Interviewer: What is the starting design, and how does it sit?

The target, a PepSY domain-containing protein from Algoriphagus: MKTSIKLFTLILFTFLMACSSTDAEDPLDVFREIAYNSLTATEKSSLIGDWKEAEVGSWVDGYYLVSFATKDDSTLGPIRVVVDPVRGVVIEKLPRF

The starting antibody Fv, numbered sequentially along each chain: VH: EVQLVESGGGLVQPGGSLRLSCAASGFTDDKSWTHWVRQAPGKGLEWVARIRPDLDIINYADSVKGRFTISADTSKNTAYLQMNSLRAEDTAVYYCARPKGGYSAFILDYWGQGTLVTVSS VL: DIQMTQSPSSLSASVGDRVTITCRASQDIEYLLAWYQQKPGKAPKLLIYSASTLQSGVPSRFSGSGSGTDFTLTISSLQPEDFATYYCQQLFQTPRTFGQGTKVEIK

A model of the two together, with the target as the first chain:
């Protein structure tokens, strides 16, 4: 009984570790997180989904544009944050509608 | 109460130098951009430069690049525009302007009254 | 650099008239455009940002429209205090260029 429980626990733990290790890190997640951390509590509460789901695209001057879907997109559009990928900082947030 | 006050304008000969100041008060956010915008007599507005002092990030218009230097002293809540190799076409009222706050760095909500720079022989 | 072209350069209108000012960008700037009013001897005042969003405290007779390259400022019923020069500014990239201005004169 004790040996079977320990073996089951070890097998489950190795499966969780294997699943974790096969999840590829998205190299753009660092920029999603930088952008997310610049949001106010109100802005964060309006997001649809997790911050890792934000769209990352090119912007002018070699910047990245991180776009968060929100509950208010039909009236205000998404929250869009301009990130400098070289410095790793938020440059500015674009105005919404 | 939010206020921007420019100073340091005056009469200067071509090739000369002048340093403008933009003193800010009543702002609660020191992570905002300060912009310089100028207006030649009887002419339109021309964007000149901006600085974000916390990151020391600076942008210039091509017309002033290499001649003007923008800087800031955050302990005095003041931005500066050092103008060198001045030309007649630099004659203008110089405004400083700032957004209301936050990372919304490009909407110029607040403007100073301006300071006149005259470049003439 | 993005060129901003306003039209007309000047106009005269009567109190109560509908006034329309246009601004064209040399490339797509989305909705990232502001409108300013400037009265003689004064600093510019922000009227509209994001092409169509009215700044707090600005009378509702002012409105903006457009996206991409073509933008319009409209004053639905011109008032005597609307005598001023109006500027558009693109907010898409540096340098943050302005249009050349439109002078509105009241007859």
């Amino acid at each position: 009984m004790k040996t079977s429980i320990k073996l089951f626990t070890l097998i489950l733990f190795t499966f969780l570790m294997a699943c974790s290790s096969t999840d590829a890190e998205d190299p753009l997640d660092v920029f999603r997180e930088i952008a997310y951390n610049s949001l106010t509590a109100t802005e964060k509460s309006s997001l649809i989904g997790d911050w890792k789901e934000a769209e990352v695209g090119s912007w002018v001057d070699g910047y990245y544009l991180v776009s968060f879907a929100t509950k208010d997109d039909s009236t205000l559009g998404p929250i869009r944050v301009v990130v400098d990928p070289v410095r790793g900082v938020v440059i500015e947030k674009l105005p919404r509608f | 109460e939010v206020q921007l006050v420019e100073s340091g304008g005056g009469l200067v000969q071509p090739g000369g130098s002048l340093r403008l100041s933009c003193a800010a008060s009543g702002f609660t956010d020191d992570k905002s951009w300060t912009h310089w915008v100028r207006q030649a007599p009887g002419k339109g507005l021309e964007w000149v430069a901006r600085i974000r002092p916390d990151l020391d990030i600076i942008n210039y218009a091509d017309s002033v690049k290499g001649r003007f230097t923008i800087s800031a002293d955050t302990s005095k809540n003041t931005a500066y525009l050092q103008m060198n190799s001045l030309r007649a076409e630099d004659t203008a009222v110089y405004y400083c302007a700032r957004p209301k706050g936050g990372y919304s760095a490009f909407i110029l909500d607040y403007w100073g009254q301006g300071t006149l720079v005259t470049v003439s022989s | 650099d993005i060129q901003m072209t306003q039209s007309p350069s000047s106009l005269s209108a009567s109190v109560g008239d509908r006034v329309t000012i246009t601004c064209r960008a040399s490339q797509d700037i989305e909705y990232l455009l502001a409108w300013y009013q400037q009265k003689p001897g004064k600093a510019p005042k922000l009227l509209i940002y994001s092409a169509s969003t009215l700044q707090s405290g600005v009378p509702s007779r002012f409105s903006g429209s457009g996206s991409g390259t073509d933008f319009t400022l409209t004053i639905s019923s011109l008032q005597p205090e609307d005598f001023a020069t109006y500027y558009c500014q693109q907010l898409f990239q540096t340098p943050r260029t302005f249009g050349q201005g439109t002078k509105v004169e009241i007859k």

Designer: VH lies along the target's V89 to K93 strand, while VL covers target W59, V60, R80 and the tail ending at F97. Both chains form salt bridges to target E92. All structures and binding effects here are computed estimates, untested by experiment.

Interviewer: What happens with VH S104->G, VH F106->Y and VL Y31->P?

Designer: In CDR-H3, S104 grazes target K93 and F106 packs against target E92, L94 and P95. Y31, in CDR-L1, hydrogen-bonds to target R80 and the P95 backbone. Predicted affinity is lower. Y106 gains a hydrogen bond to target E92, but P31 only brushes target F97. Losing the tyrosine's bonds may outweigh the gain.

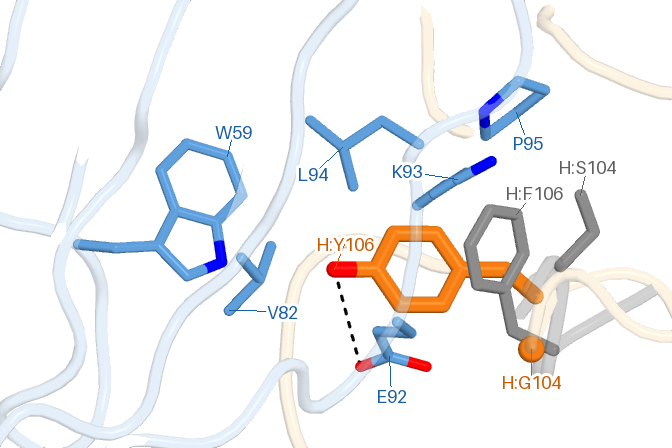
VH F106->Y and S104->G near target E92 to P95, with old side chains gray, new ones orange and target residues blue. The close-ups each come from a single predicted structure, whose polar contacts are dashed; the text follows the consensus of the predictions, so the two can differ.

Interviewer: And VH W33->F, L55->E and S104->W with VL Q93->L?

Designer: W33 hydrogen-bonds to the target's I91 backbone, while L55, S104 and Q93 touch target V89, K93 and V60 respectively. This mutant is expected to be a much weaker binder, with no reliable placement. Phenylalanine lacks tryptophan's hydrogen-bond donor, and glutamate suits a valine neighbor poorly, though neither change is isolated.

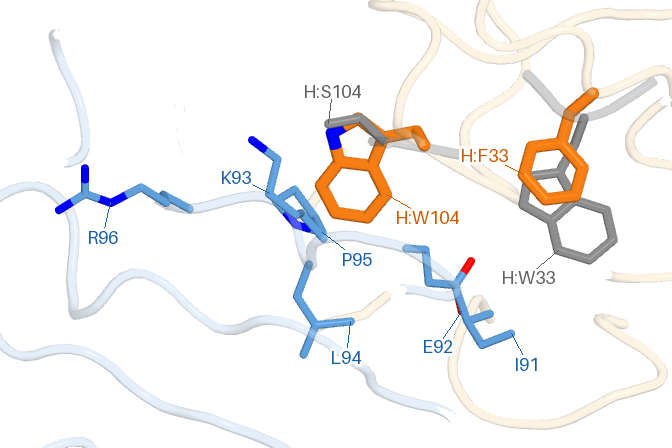
VH S104->W and W33->F overlaid on the earlier pose, near target I91 to R96.

Interviewer: What about VL Y31->F, L32->Y and R96->A?

Designer: Y31 bonds to target R80, L32 nestles against target W59, L94 and P95, and VL R96 pairs with target E92. The mutations are predicted to destabilize the complex severely, leaving its geometry uncertain. Removing a hydroxyl and a charge while enlarging a packed residue could each contribute.

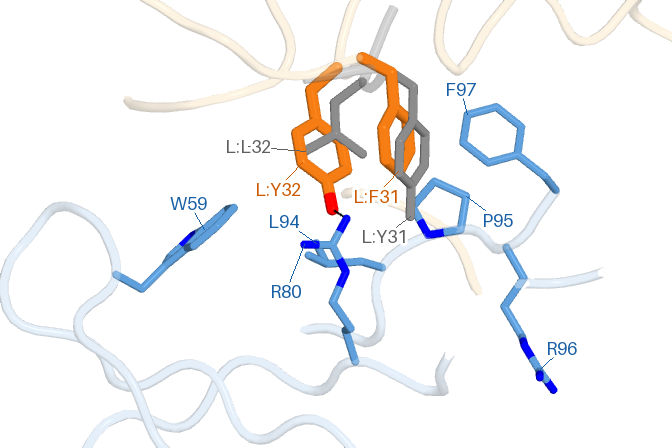
VL Y31->F and L32->Y beside target W59, R80 and L94 to F97.

Interviewer: How does VL T53->R fare?

Designer: T53, in CDR-L2, just reaches target F97. Predicted affinity is essentially unchanged, so the starting design stays the running best. The arginine lies against F97 and hydrogen-bonds to the backbones of target T75 and F97. Pinning down a flexible side chain may cost what those bonds supply.

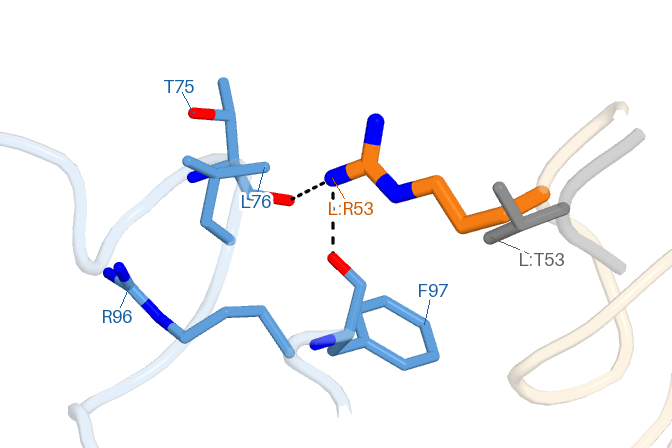
VL T53->R near target T75 and F97.

Interviewer: What does VL F92->D do?

Designer: F92, in CDR-L3, rests on target W59 and V60. The mutant underperforms badly in silico and has no dependable pose. A small, charged aspartate probably cannot replace a ring covering this hydrophobic patch.

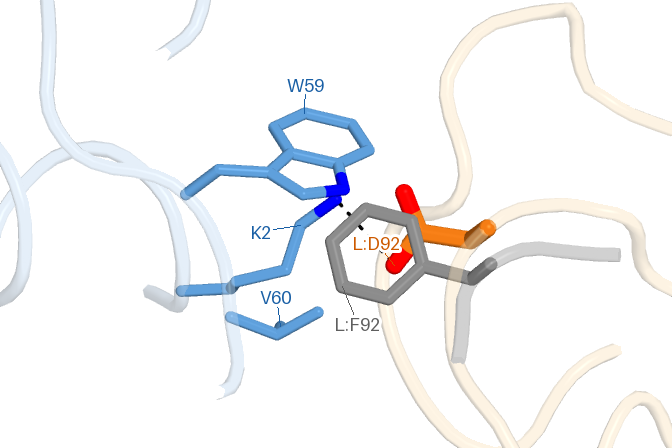
VL F92->D beside target W59 and V60.

Interviewer: Take VH R52->P and F106->S with VL F92->Y.

Designer: R52, in CDR-H2, hydrogen-bonds to the target backbone at V90 and I91. F106 covers target E92, L94 and P95, and F92 covers target W59 and V60. Predicted affinity is far lower, and the arrangement is unresolved. Proline cannot make arginine's bonds and serine offers little packing, so this says little about tyrosine at VL 92.

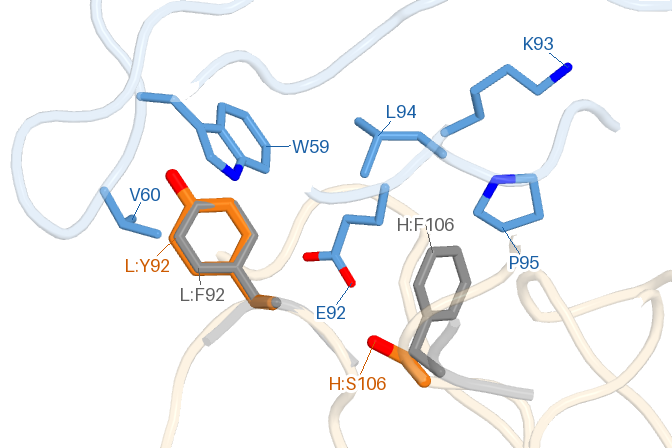
VH F106->S and VL F92->Y overlaid on the earlier pose, near target W59, V60 and E92 to P95.

Interviewer: And VH F106->I alone?

Designer: The ring meets target E92, L94 and P95. Replacing it is predicted to stabilize the complex, making this the running best. Isoleucine keeps E92 and P95, and VH S104 now packs against target K93. A smaller hydrophobic side chain may let the loop settle closer.

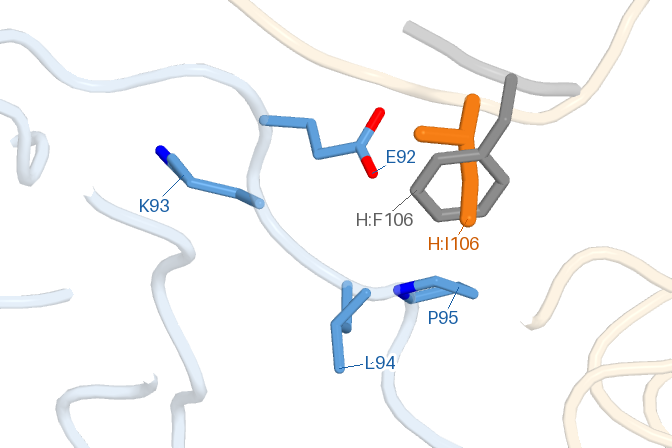
VH F106->I against target E92 to P95.

Interviewer: What of VH R52->T and I57->V with VL S50->W and Q93->N?

Designer: R52 and S50 bond to the target backbone, S50 at R96. I57 leans on target R87, and Q93 on target V60. A much weaker binder is expected, with no trustworthy pose. Threonine probably lacks arginine's reach, and tryptophan may crowd the target's tail.

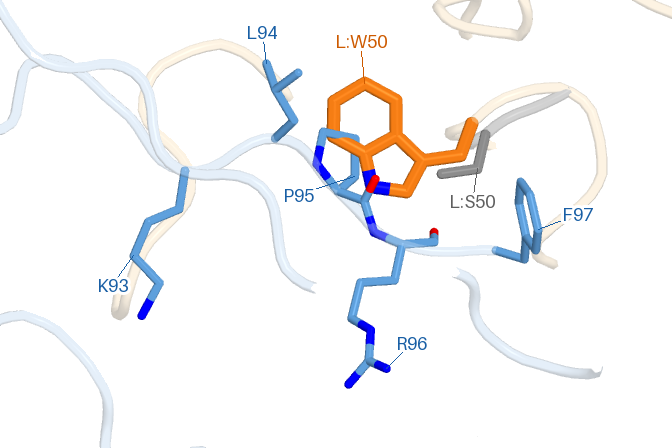
VL S50->W overlaid on the earlier pose, near target K93 to F97.

Interviewer: How about VH S104->L and A105->G with VL Y31->R and Y49->F?

Designer: S104 and A105 touch target K93, the latter lightly. Y31 bonds to target R80 and P95, and framework Y49 skims that proline. Predicted affinity is much lower. L104 packs against target K93 and F49 against target P95, but R31 retains only target F97. Trading hydrogen bonds for a positive charge near target R80 is a plausible cause.

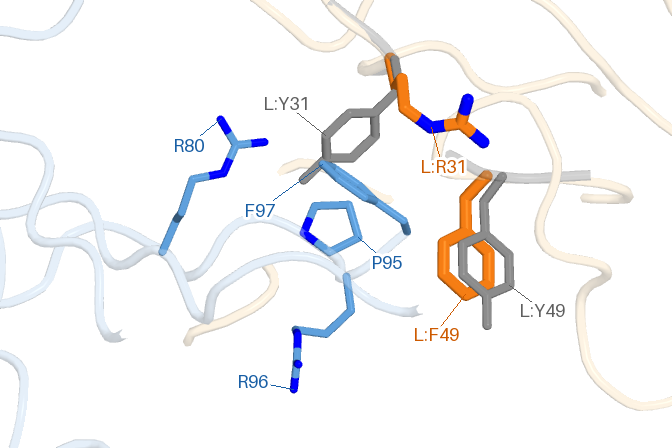
VL Y31->R and Y49->F near target R80, P95 and F97.

Interviewer: What follows from VH R50->Q?

Designer: R50 forms a salt bridge with target E92. The mutation is predicted to destabilize the complex greatly. Glutamine finds no steady partner, and the backbone bonds from VH R52 to target V90 and from VL S50 to target R96 disappear. The charge pair may help align the wider interface.

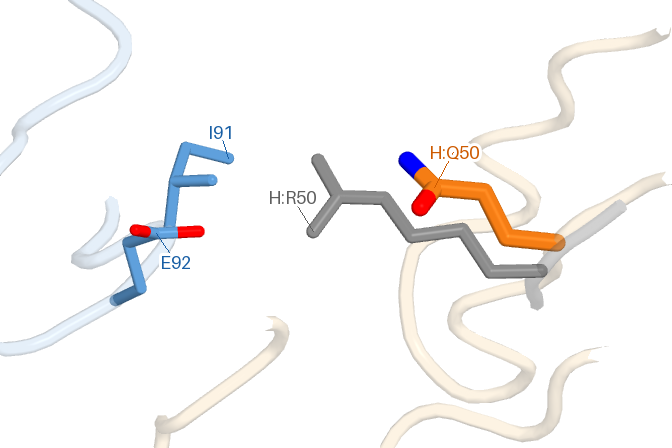
VH R50->Q near target I91 and E92.

Interviewer: Consider VH A105->S and I106->V with VL S52->K.

Designer: A105 grazes target K93, I106 packs against target E92 and P95, and S52 has no regular contact. The mutant outperforms the running best in silico and replaces it. Valine keeps both contacts, serine still grazes K93, and lysine reaches target F97, although VH S104 loses its packing. The added contact might help, but the credit cannot be divided.

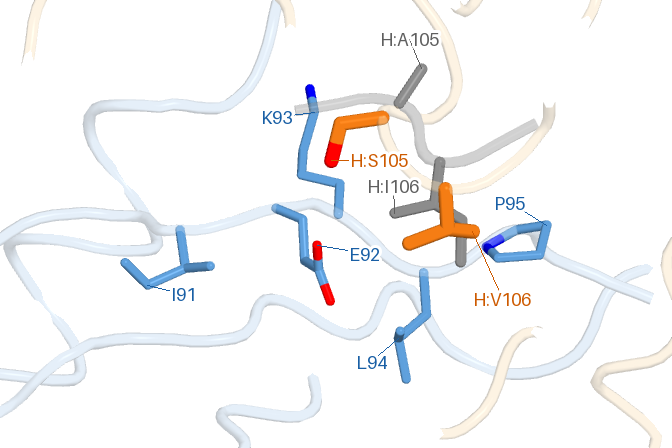
VH I106->V and A105->S beside target I91 to P95.

Interviewer: And VH K31->D?

Designer: K31, in CDR-H1, has no lasting contact with the target. Predicted affinity stays about level, and the mutation is not kept. Aspartate makes no contact either, which probably explains why reversing the charge matters so little.

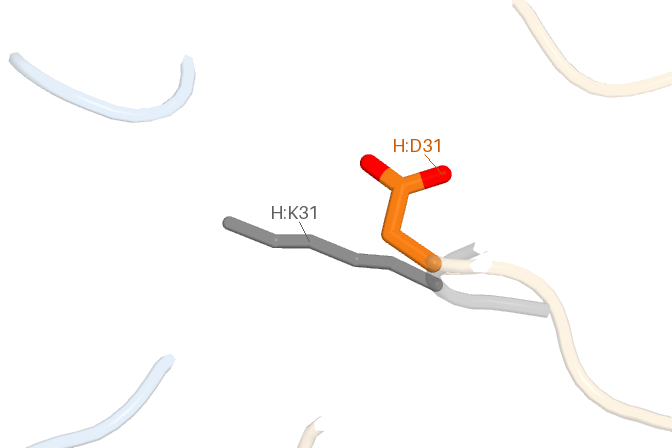
VH K31->D, with no target residue close enough to draw.

Interviewer: What about VH I58->T, Y103->E and S104->R with VL P95->S?

Designer: Y103 and S104 now only brush target K93, and the other two make no steady contact. This is expected to be a stronger binder and becomes the running best. VH S105 gains a hydrogen bond to the target's K93 backbone, and VL T94 bonds to target D61, while VL Y31 and Q93 lose some packing. The new residues' own contacts don't explain the gain, and E103 even sits near the like-charged target E43. Removing the proline may free neighboring T94.

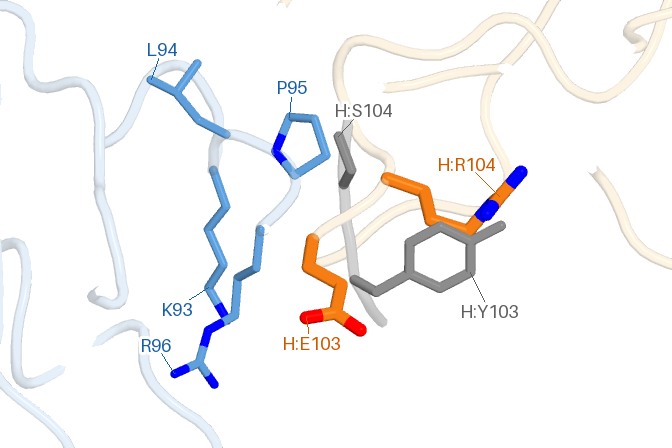
VH Y103->E and S104->R near target K93 to R96.

Interviewer: How do VH W33->L and L55->F with VL T53->F compare?

Designer: W33 bonds to and packs against target I91, L55 contacts target V89, and T53 skims target F97. The mutant underperforms by a wide margin in silico, without a credible pose. Leucine cannot supply the hydrogen bond, though either added ring could also interfere.

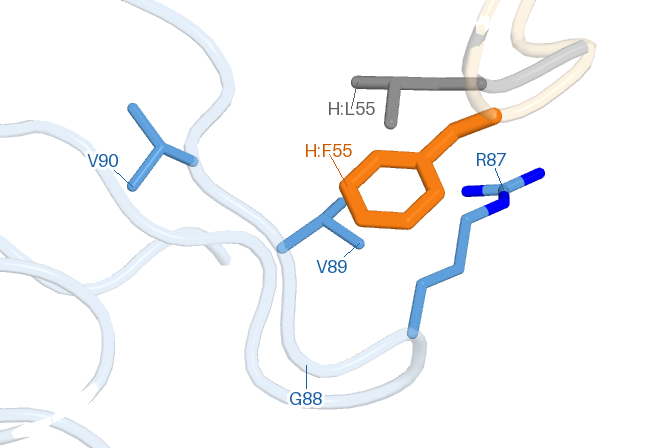
VH L55->F overlaid on the earlier pose, near target R87 to V90.

Interviewer: And VH R50->T?

Designer: R50 still pairs with target E92. Predicted affinity is lower. Threonine makes no steady contact, and although VH W33 now packs against E92, VL T94 loses its bonds to target D61. As with glutamine, a neutral side chain seems unable to replace the salt bridge.

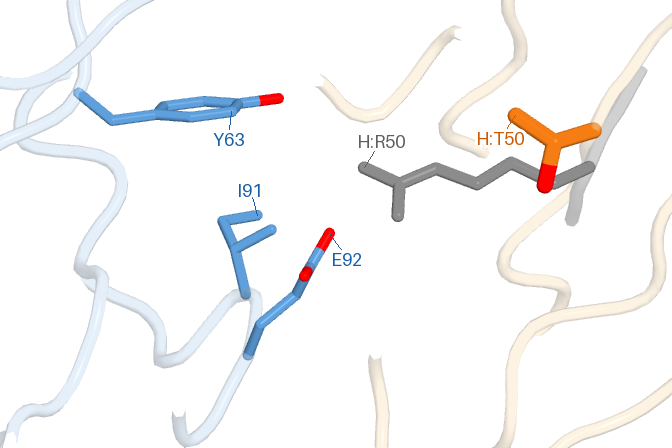
VH R50->T near target Y63, I91 and E92.

Interviewer: Which design is best overall?

Designer: The one carrying VH I58->T, Y103->E, S104->R, A105->S and F106->V with VL S52->K and P95->S. Its modeled interface is confident, and its predicted affinity is far higher than the starting design's.

Its sequences are: VH: EVQLVESGGGLVQPGGSLRLSCAASGFTDDKSWTHWVRQAPGKGLEWVARIRPDLDITNYADSVKGRFTISADTSKNTAYLQMNSLRAEDTAVYYCARPKGGERSVILDYWGQGTLVTVSS VL: DIQMTQSPSSLSASVGDRVTITCRASQDIEYLLAWYQQKPGKAPKLLIYSAKTLQSGVPSRFSGSGSGTDFTLTISSLQPEDFATYYCQQLFQTSRTFGQGTKVEIK

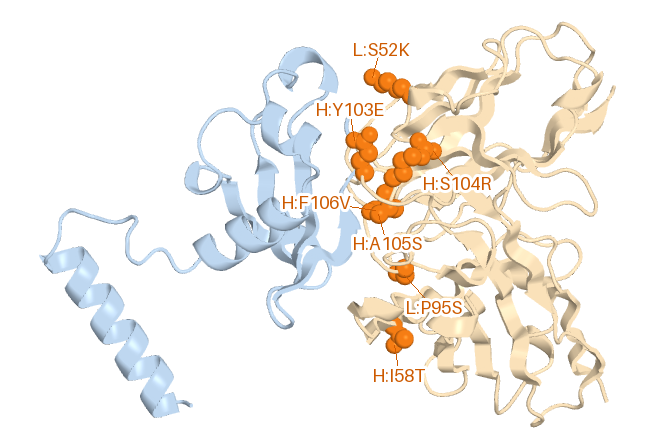
The whole final complex, with the target pale blue, the binder pale orange and side chains that differ from the start as orange spheres.

Interviewer: What does this target want from a binder?

Designer: The predictions most clearly favor arginine at VH 50 facing target E92, a hydrophobic ring at VL 92 over target W59 and V60, and a compact aliphatic residue at VH 106 against target P95.

They also favor keeping VH W33 and R52 as donors to the target strand's backbone, VL Y31 at target R80, VL L32 in its hydrophobic nook and VL R96 at target E92, though these change only in combinations. Hydrogen bonds to target D61 and the K93 backbone accompany further improvement.

Avoid neutralizing the partners of target E92, putting charge on the hydrophobic patch, or stripping hydrogen-bond donors from the interface core. Extra contacts at the rim do not necessarily raise predicted affinity.